# Fitting a Nanobody to a Helical Coiled-Coil Surface, One Substitution at a Time

The target was a t-SNARE coiled-coil homology domain-containing protein from Roseobacter. The site was built from helices, and it posed a mixed chemical problem. Leu51, Met54, Ala20, Ile27 and Leu59 offered greasy surface, while Asp48, Lys52, Glu28 and Arg16 brought charge, and Gln55 could form hydrogen bonds. A binder had to cover the first group without stranding the second.

Target sequence: MSKARLSNWGSWQQTRNAIAVNLGYNIESRNRQTPGSAAEQEFSDNIDDLLKSMQVHALSGLRQIDLEIANSTLLEDIAAASRDIKKETDRIKDATDRLDDLTRLVKKLSKLVGLFAGL

The binder was a nanobody, a single antibody domain that makes most of its contacts through three loops, CDR1, CDR2 and CDR3. Residues are numbered sequentially along each chain.

Starting binder sequence: EVQLAESGGGLVEPGGSLRLSCAASGRIGSILIMGWGRQAPGKQRELVATITARGYTAYVDSVKGRFTISRDNAKNTVYLQMNSLKPEDTAVYYCNAFSYTPSFNLEESWGQGTQVTVSS

In the starting model, binder Arg54 in CDR2 formed a salt bridge with target Asp48, Ile33 in CDR1 covered Leu51, Met54 and Gln55, and CDR3 lay along the stretch from Ala20 to Glu28. All structures and outcomes here were computed by a structure prediction model; nothing was measured in a laboratory.

## Round 1: Ile51 to Pro and Tyr100 to Ser

Ile51 in CDR2 became Pro and Tyr100 in CDR3 became Ser, a pair strongly disfavored by the calculation. Ile51 had only grazed target Gln55, whereas Tyr100 had rested on Gly24. The model gave no reliable placement for either new residue. Serine is much smaller than tyrosine and probably could not fill the same space, but the two effects cannot be separated. The parent sequence stayed unchanged.

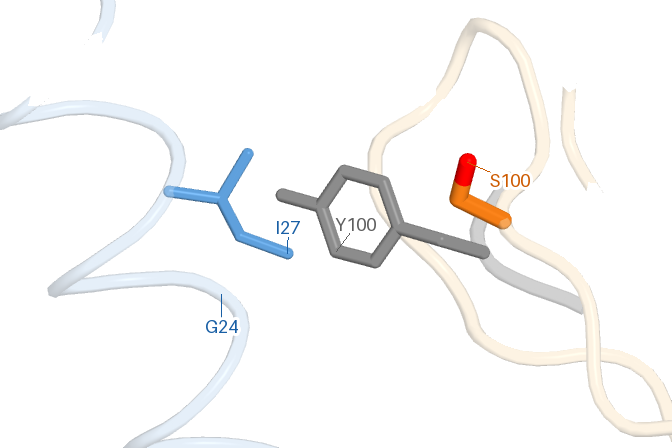
Tyr100 to Ser, with the variant laid onto the earlier design's pose: the old side chain is gray, the new one orange, and target residues Gly24 and Ile27 are blue. These views use one predicted model apiece and draw its polar contacts as dashes; the text follows the consensus of the predictions, so the two can differ.

## Round 2: Tyr56 to Phe and Ser99 to Thr

The next substitutions were Tyr56 to Phe in CDR2 and Ser99 to Thr in CDR3. Together they were predicted to stabilize the complex. Before and after, residue 56 covered target Asp48 and Lys52 and made a backbone hydrogen bond to Gln55, while residue 99 had no steady contact with the target. The contacts therefore do not explain the gain, nor show which substitution produced it. Both were carried into the new parent sequence.

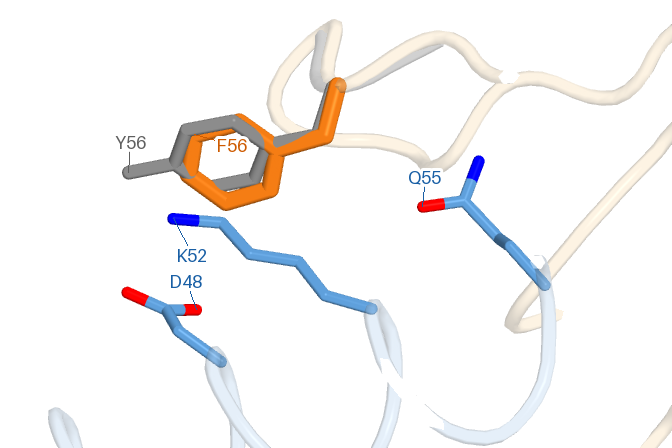
Tyr56 to Phe in CDR2, shown with target residues Asp48, Lys52 and Gln55.

## Round 3: Ala58 to Asn and Phe98 to Tyr

Here Ala58 in CDR2 became Asn and Phe98 in CDR3 became Tyr. The calculation strongly disfavored the pair, although contacts were gained. Residue 58 still sat against target Gln55, and residue 98 kept Met54 while adding Ala58 of the target. Elsewhere, binder Leu47 reached Leu59, Phe104 reached Gly24, and Leu106 gained a backbone hydrogen bond to Arg16. One possible cause is that both new side chains brought extra polarity to close-packed positions. Neither was kept.

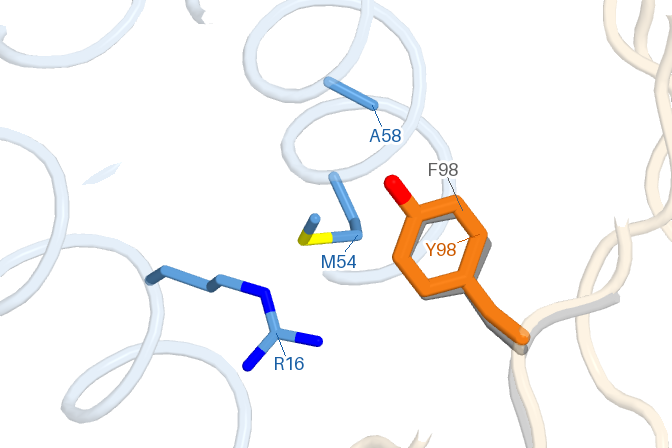
Phe98 to Tyr in CDR3, shown with target residues Arg16, Met54 and Ala58.

## Round 4: Thr52 to Asp and Phe56 to His

Two neighbors in CDR2 changed: Thr52 to Asp and Phe56 to His. The complex was predicted to be strongly destabilized. In the parent sequence, Thr52 touched target Gln55, and Phe56 covered Asp48 and Lys52 with a backbone hydrogen bond to Gln55. Neither replacement was placed with confidence. The added aspartate may have been repelled by target Asp48, since both carry negative charge, though histidine's share is unknown. The parent sequence stood.

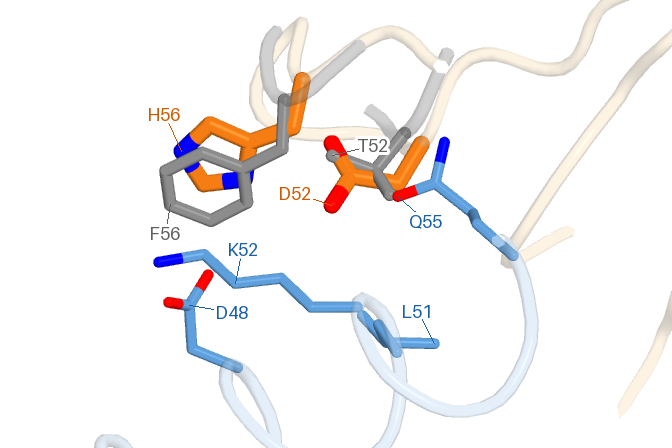
Phe56 to His and Thr52 to Asp in CDR2, shown with target residues Asp48, Leu51, Lys52 and Gln55.

## Round 5: Tyr100 to His and Leu106 to Arg

In CDR3, Tyr100 was replaced by His and Leu106 by Arg, and the calculation strongly disfavored the result. Tyr100 had covered target Gly24 and Ile27; His100 held no steady contact. Leu106 had rested on Ala20, but Arg106 only grazed Arg16. Two arginines carry like charges, which plausibly made that approach unwelcome. A new contact between binder Phe104 and Gly24 did not offset the losses. Both substitutions were dropped.

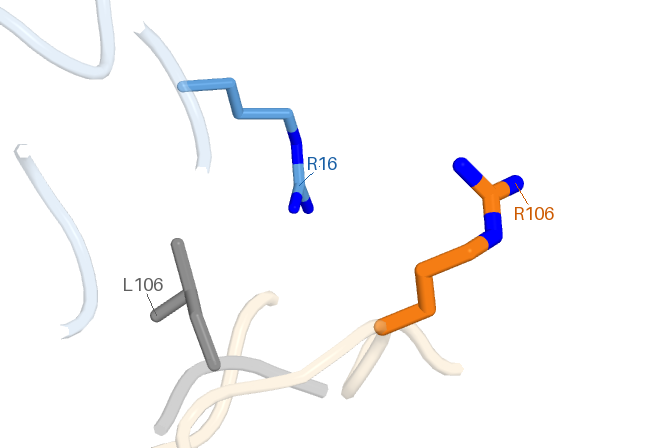
Leu106 to Arg in CDR3, with the old binder laid onto the new pose and target residue Arg16 shown.

## Round 6: Tyr100 to Arg and Leu106 to Pro

The same two positions were tested with Tyr100 to Arg and Leu106 to Pro. Again the prediction was strong destabilization. Arg100 lost Gly24 and made only slight contact with Ile27, while Pro106 still lay against Ala20. A charged side chain is likely a poor substitute for an aromatic one beside Ile27. How much the proline contributed cannot be told from this pair. The parent sequence was retained.

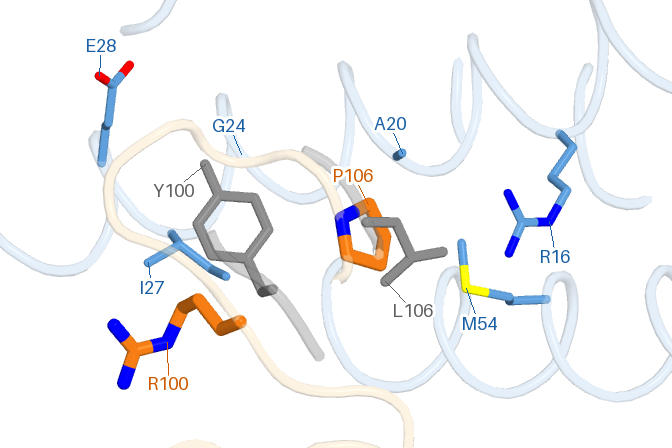
Leu106 to Pro and Tyr100 to Arg in CDR3, shown with target residues Arg16, Ala20, Gly24, Ile27, Glu28 and Met54.

## Round 7: Phe104 to Trp

Phe104 in CDR3 was changed to Trp, alone, and the substitution was disfavored. On paper the contacts improved at this position: Phe104 had no steady partner in the parent model, whereas Trp104 covered target Gly24 and Ile27. Yet binder Tyr100 lost its own contact with Ile27. The larger ring may have displaced a neighbor rather than added to the interface. Phe104 remained.

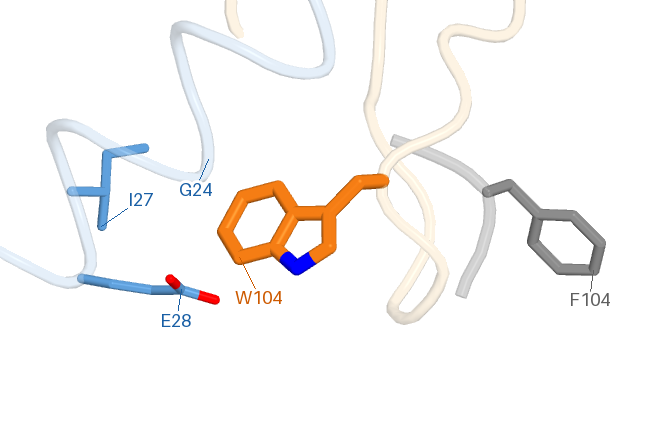
Phe104 to Trp in CDR3, shown with target residues Gly24, Ile27 and Glu28.

## Round 8: Phe56 to Leu

Phe56 in CDR2 became Leu, which was predicted to destabilize the complex strongly. Leu56 still covered target Lys52 and kept the backbone hydrogen bond to Gln55, but contact with Asp48 disappeared. Phe104 of the binder picked up Gly24 without rescuing the design. As this was a single substitution, the loss belongs to position 56, where leucine's smaller, non-aromatic side chain probably covered less of the target. Phenylalanine was kept.

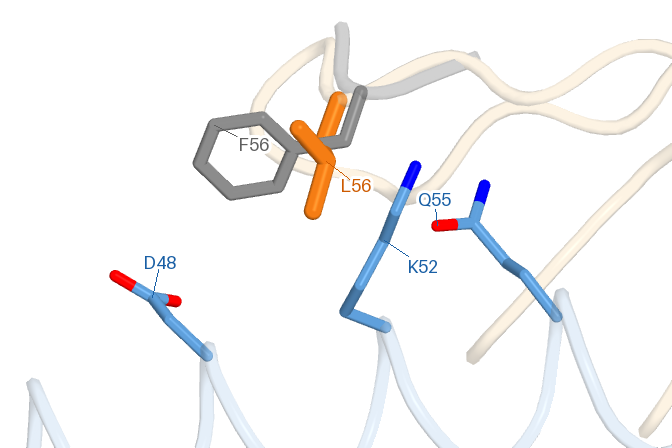
Phe56 to Leu in CDR2, shown with target residues Asp48, Lys52 and Gln55.

## Round 9: Ile33 to Val

A small trim followed in CDR1, Ile33 to Val. The calculation disfavored it. Ile33 had covered target Leu51, Met54 and Gln55, and Val33 held only Met54. Binder Thr50 gained a backbone hydrogen bond to Gln55, and Phe104 gained contact with Gly24, but the overall balance was still negative. Valine is one carbon shorter, which likely left part of the greasy surface uncovered. The parent sequence kept its isoleucine.

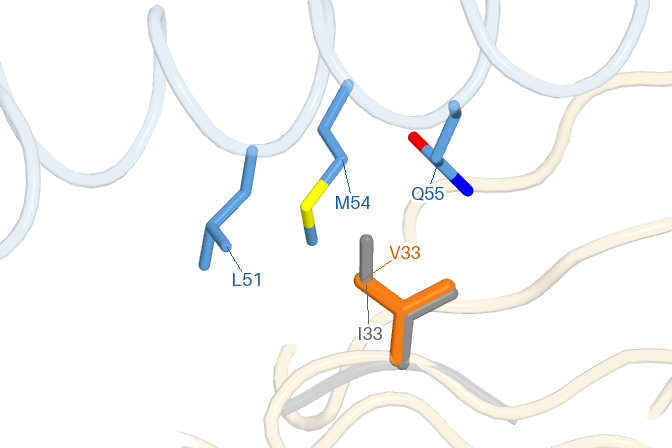
Ile33 to Val in CDR1, shown with target residues Leu51, Met54 and Gln55.

## Round 10: Ile33 to Gly and Phe98 to Pro

Ile33 to Gly in CDR1 was paired with Phe98 to Pro in CDR3, and strong destabilization was predicted. The parent residues had covered Leu51, Met54 and Gln55 from position 33, and Met54 from position 98. Neither replacement received a confident placement. Glycine has no side chain to cover a greasy surface, a likely part of the problem, but the proline's effect was not isolated. Neither substitution advanced.

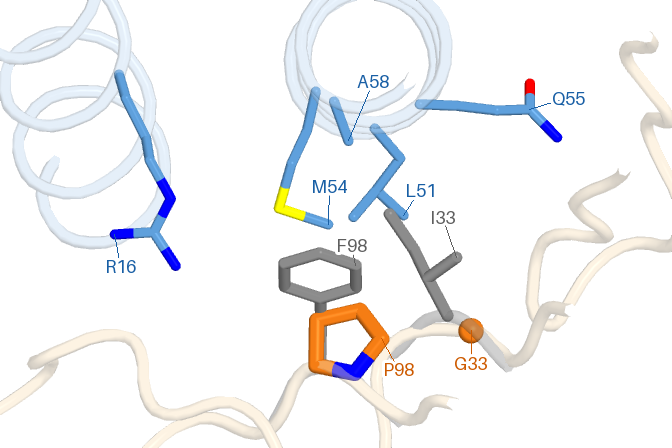
Ile33 to Gly and Phe98 to Pro, shown with target residues Arg16, Leu51, Met54, Gln55 and Ala58.

## Round 11: Leu106 to Glu

With Leu106 in CDR3 changed to Glu, the calculation disfavored the complex. Both side chains were modelled against target Ala20, so the contact list shows no loss. A plausible reason is that a charged group gains little from lying against a small, greasy alanine. No salt bridge with nearby Arg16 appeared to compensate. Leucine stayed in place.

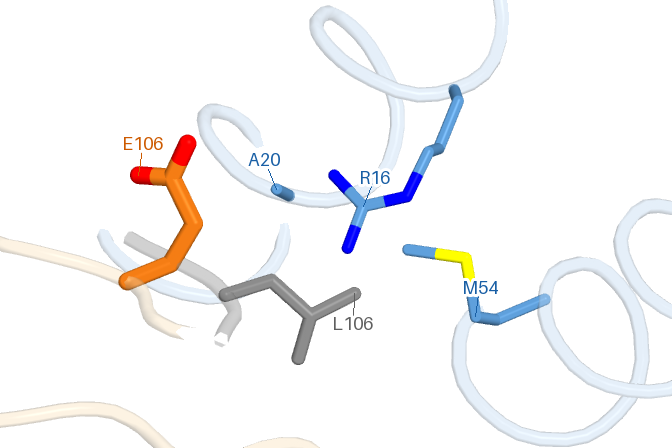
Leu106 to Glu in CDR3, shown with target residues Arg16, Ala20 and Met54.

## Round 12: Phe56 to Tyr and Asn105 to Glu

Phe56 returned to Tyr in CDR2 while Asn105 became Glu in CDR3. This pair was strongly disfavored. Tyr56 kept target Lys52 and the backbone hydrogen bond to Gln55 but lost Asp48; residue 105 had no steady target contact in either form. The result agrees with Round 2 in direction, yet the added negative charge at 105 could also have contributed. The parent sequence held on to Phe56 and Asn105.

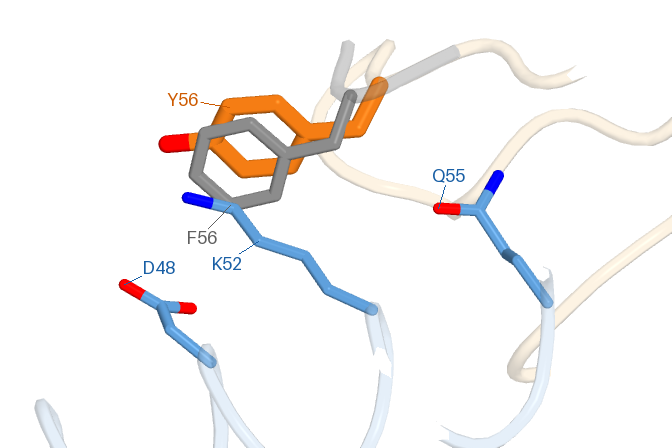
Phe56 to Tyr in CDR2, shown with target residues Asp48, Lys52 and Gln55.

## Round 13: Thr52 to Leu and Leu106 to Ile

Thr52 in CDR2 became Leu, and Leu106 in CDR3 became Ile. The pair was disfavored even though contacts grew. Leu52 reached target Leu51 and Lys52 as well as Gln55, Ile106 stayed on Ala20, and binder Phe104 gained Gly24. The contacts do not account for this outcome, and the pairing hides which residue was responsible. Neither was adopted.

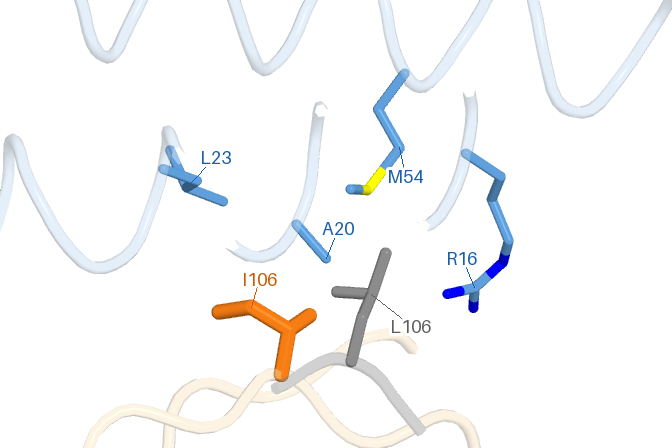
Leu106 to Ile in CDR3, shown with target residues Arg16, Ala20, Leu23 and Met54.

## Round 14: Thr57 to Ile and Tyr59 to Phe

Thr57 to Ile and Tyr59 to Phe, both in CDR2, came out neutral: the calculation neither favored nor disfavored them appreciably. Residue 57 only skimmed target Gln55, and residue 59 only skimmed Leu59, before and after. Such marginal contacts probably gave these side chains little influence. With no gain to carry forward, the parent sequence was unchanged.

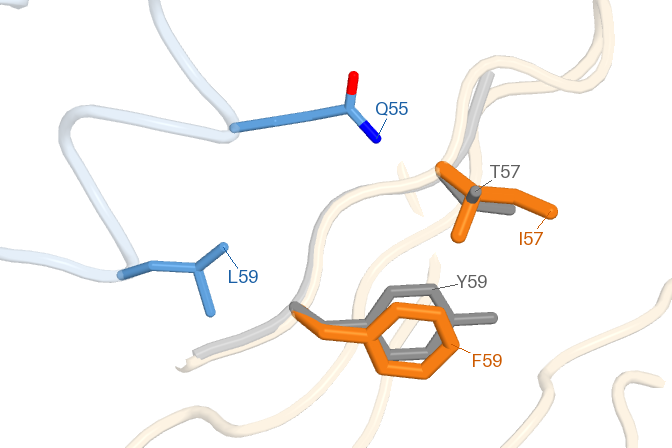
Thr57 to Ile and Tyr59 to Phe in CDR2, shown with target residues Gln55 and Leu59.

## Round 15: Ile28 to Thr and Ala58 to Ser

Ile28 in CDR1 was replaced by Thr and Ala58 in CDR2 by Ser, a combination predicted to destabilize the complex. Residue 28 touched nothing steadily in either model, and residue 58 stayed against target Gln55. The contacts leave the loss unexplained, and the two effects remain entangled. Ile28 and Ala58 were retained.

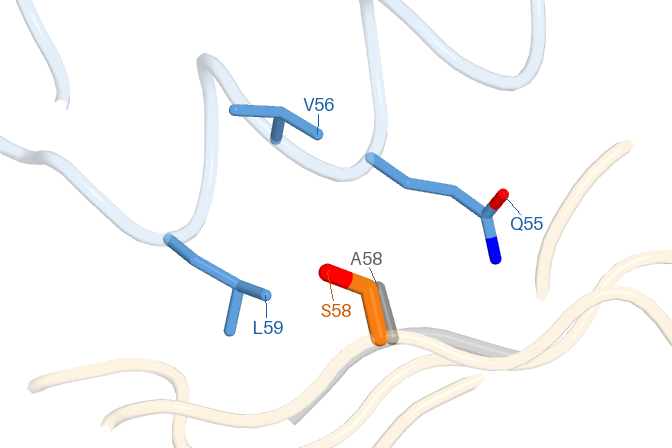
Ala58 to Ser in CDR2, shown with target residues Gln55, Val56 and Leu59.

## Round 16: Tyr100 to Leu

Tyr100 in CDR3 became Leu, and the calculation favored this single substitution. Tyr100 had covered target Gly24 and Ile27; Leu100 instead covered Ala20 and Leu23. Around it, binder Leu32 gained Met54, and Phe104 gained Val21 and Gly24. A compact, greasy side chain seems to have suited this alanine and leucine surface. Leu100 joined the parent sequence.

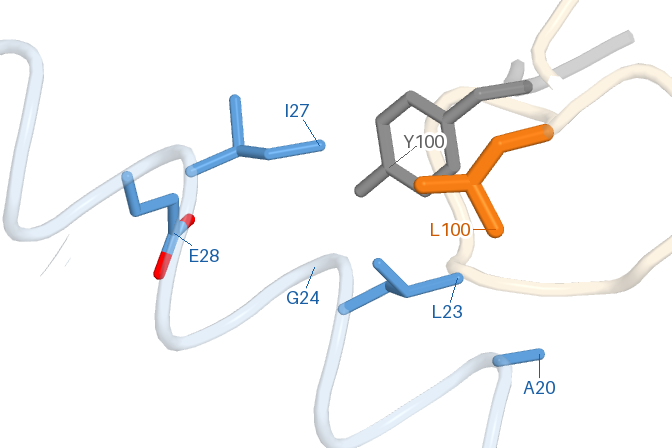
Tyr100 to Leu in CDR3, shown with target residues Ala20, Leu23, Gly24, Ile27 and Glu28.

## Round 17: Leu32 to Tyr and Leu106 to Phe

Leu32 in CDR1 became Tyr and Leu106 in CDR3 became Phe, and the pair was predicted to stabilize the complex. Tyr32 kept target Leu51 and exchanged Met54 for Ile27. Phe106 kept Arg16, Ala20 and Met54 and added Ile19 and Leu23, although the earlier backbone hydrogen bond to Arg16 was no longer seen. The larger aromatic ring likely covered more greasy surface, but credit must be shared between the two. Both were carried forward.

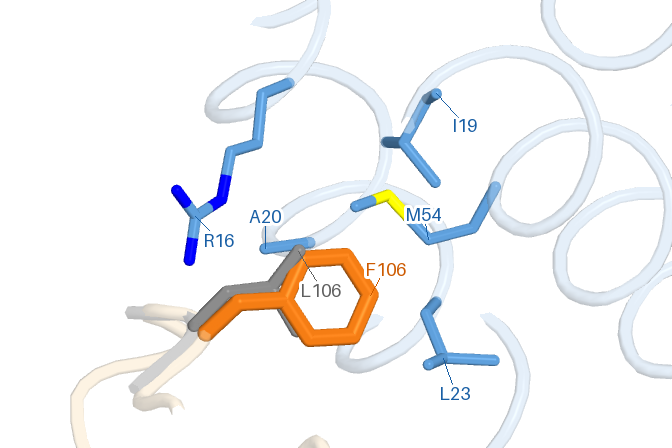
Leu106 to Phe in CDR3, shown with target residues Arg16, Ile19, Ala20, Leu23 and Met54.

## The final design

The best design was the one from Round 17, with Tyr32, Phe56, Thr99, Leu100 and Phe106 replacing the starting residues. The calculation favored it strongly over the starting binder, and its interface was modelled with confidence.

Final binder sequence: EVQLAESGGGLVEPGGSLRLSCAASGRIGSIYIMGWGRQAPGKQRELVATITARGFTAYVDSVKGRFTISRDNAKNTVYLQMNSLKPEDTAVYYCNAFTLTPSFNFEESWGQGTQVTVSS

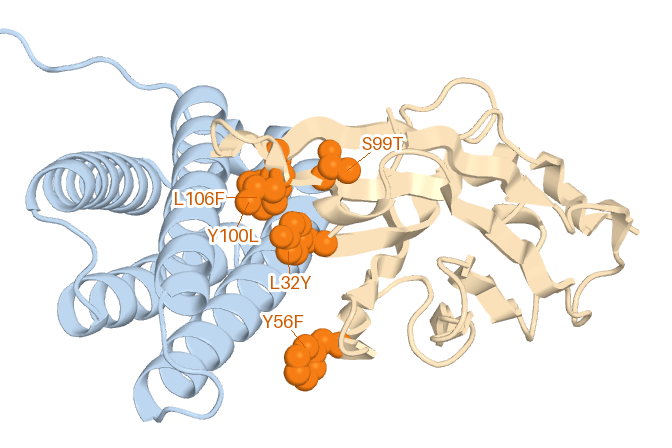
The whole final complex, with the target in pale blue, the binder in pale orange, and the side chains that differ from the start as orange spheres.

## What this target wants from a binder

The predictions favor a binder that lays greasy side chains along the helices and keeps charge for places where it has a partner. In CDR3, position 100 favored leucine over tyrosine in a clean test, while serine, histidine and arginine all appeared in strongly disfavored pairs. Position 106 appears to want a large greasy residue: phenylalanine came with a gain, though alongside Tyr32, and glutamate was disfavored on its own. Position 104 favored phenylalanine over the bulkier tryptophan.

In CDR1, isoleucine at position 33 was favored over valine, so even a small loss of bulk there looks costly. In CDR2, position 56 favored phenylalanine clearly over leucine, and probably over tyrosine, beside Asp48 and Lys52. Arg54 was never varied, but its modelled salt bridge with Asp48 is a sensible feature to preserve.

The predictions advise against unpartnered charge in CDR3 and, more tentatively, against polar replacements for Ala58 and an added aspartate at position 52. They also carry a caution: several substitutions gained contacts and were still disfavored, so a longer contact list is not by itself a sign of a better predicted binder.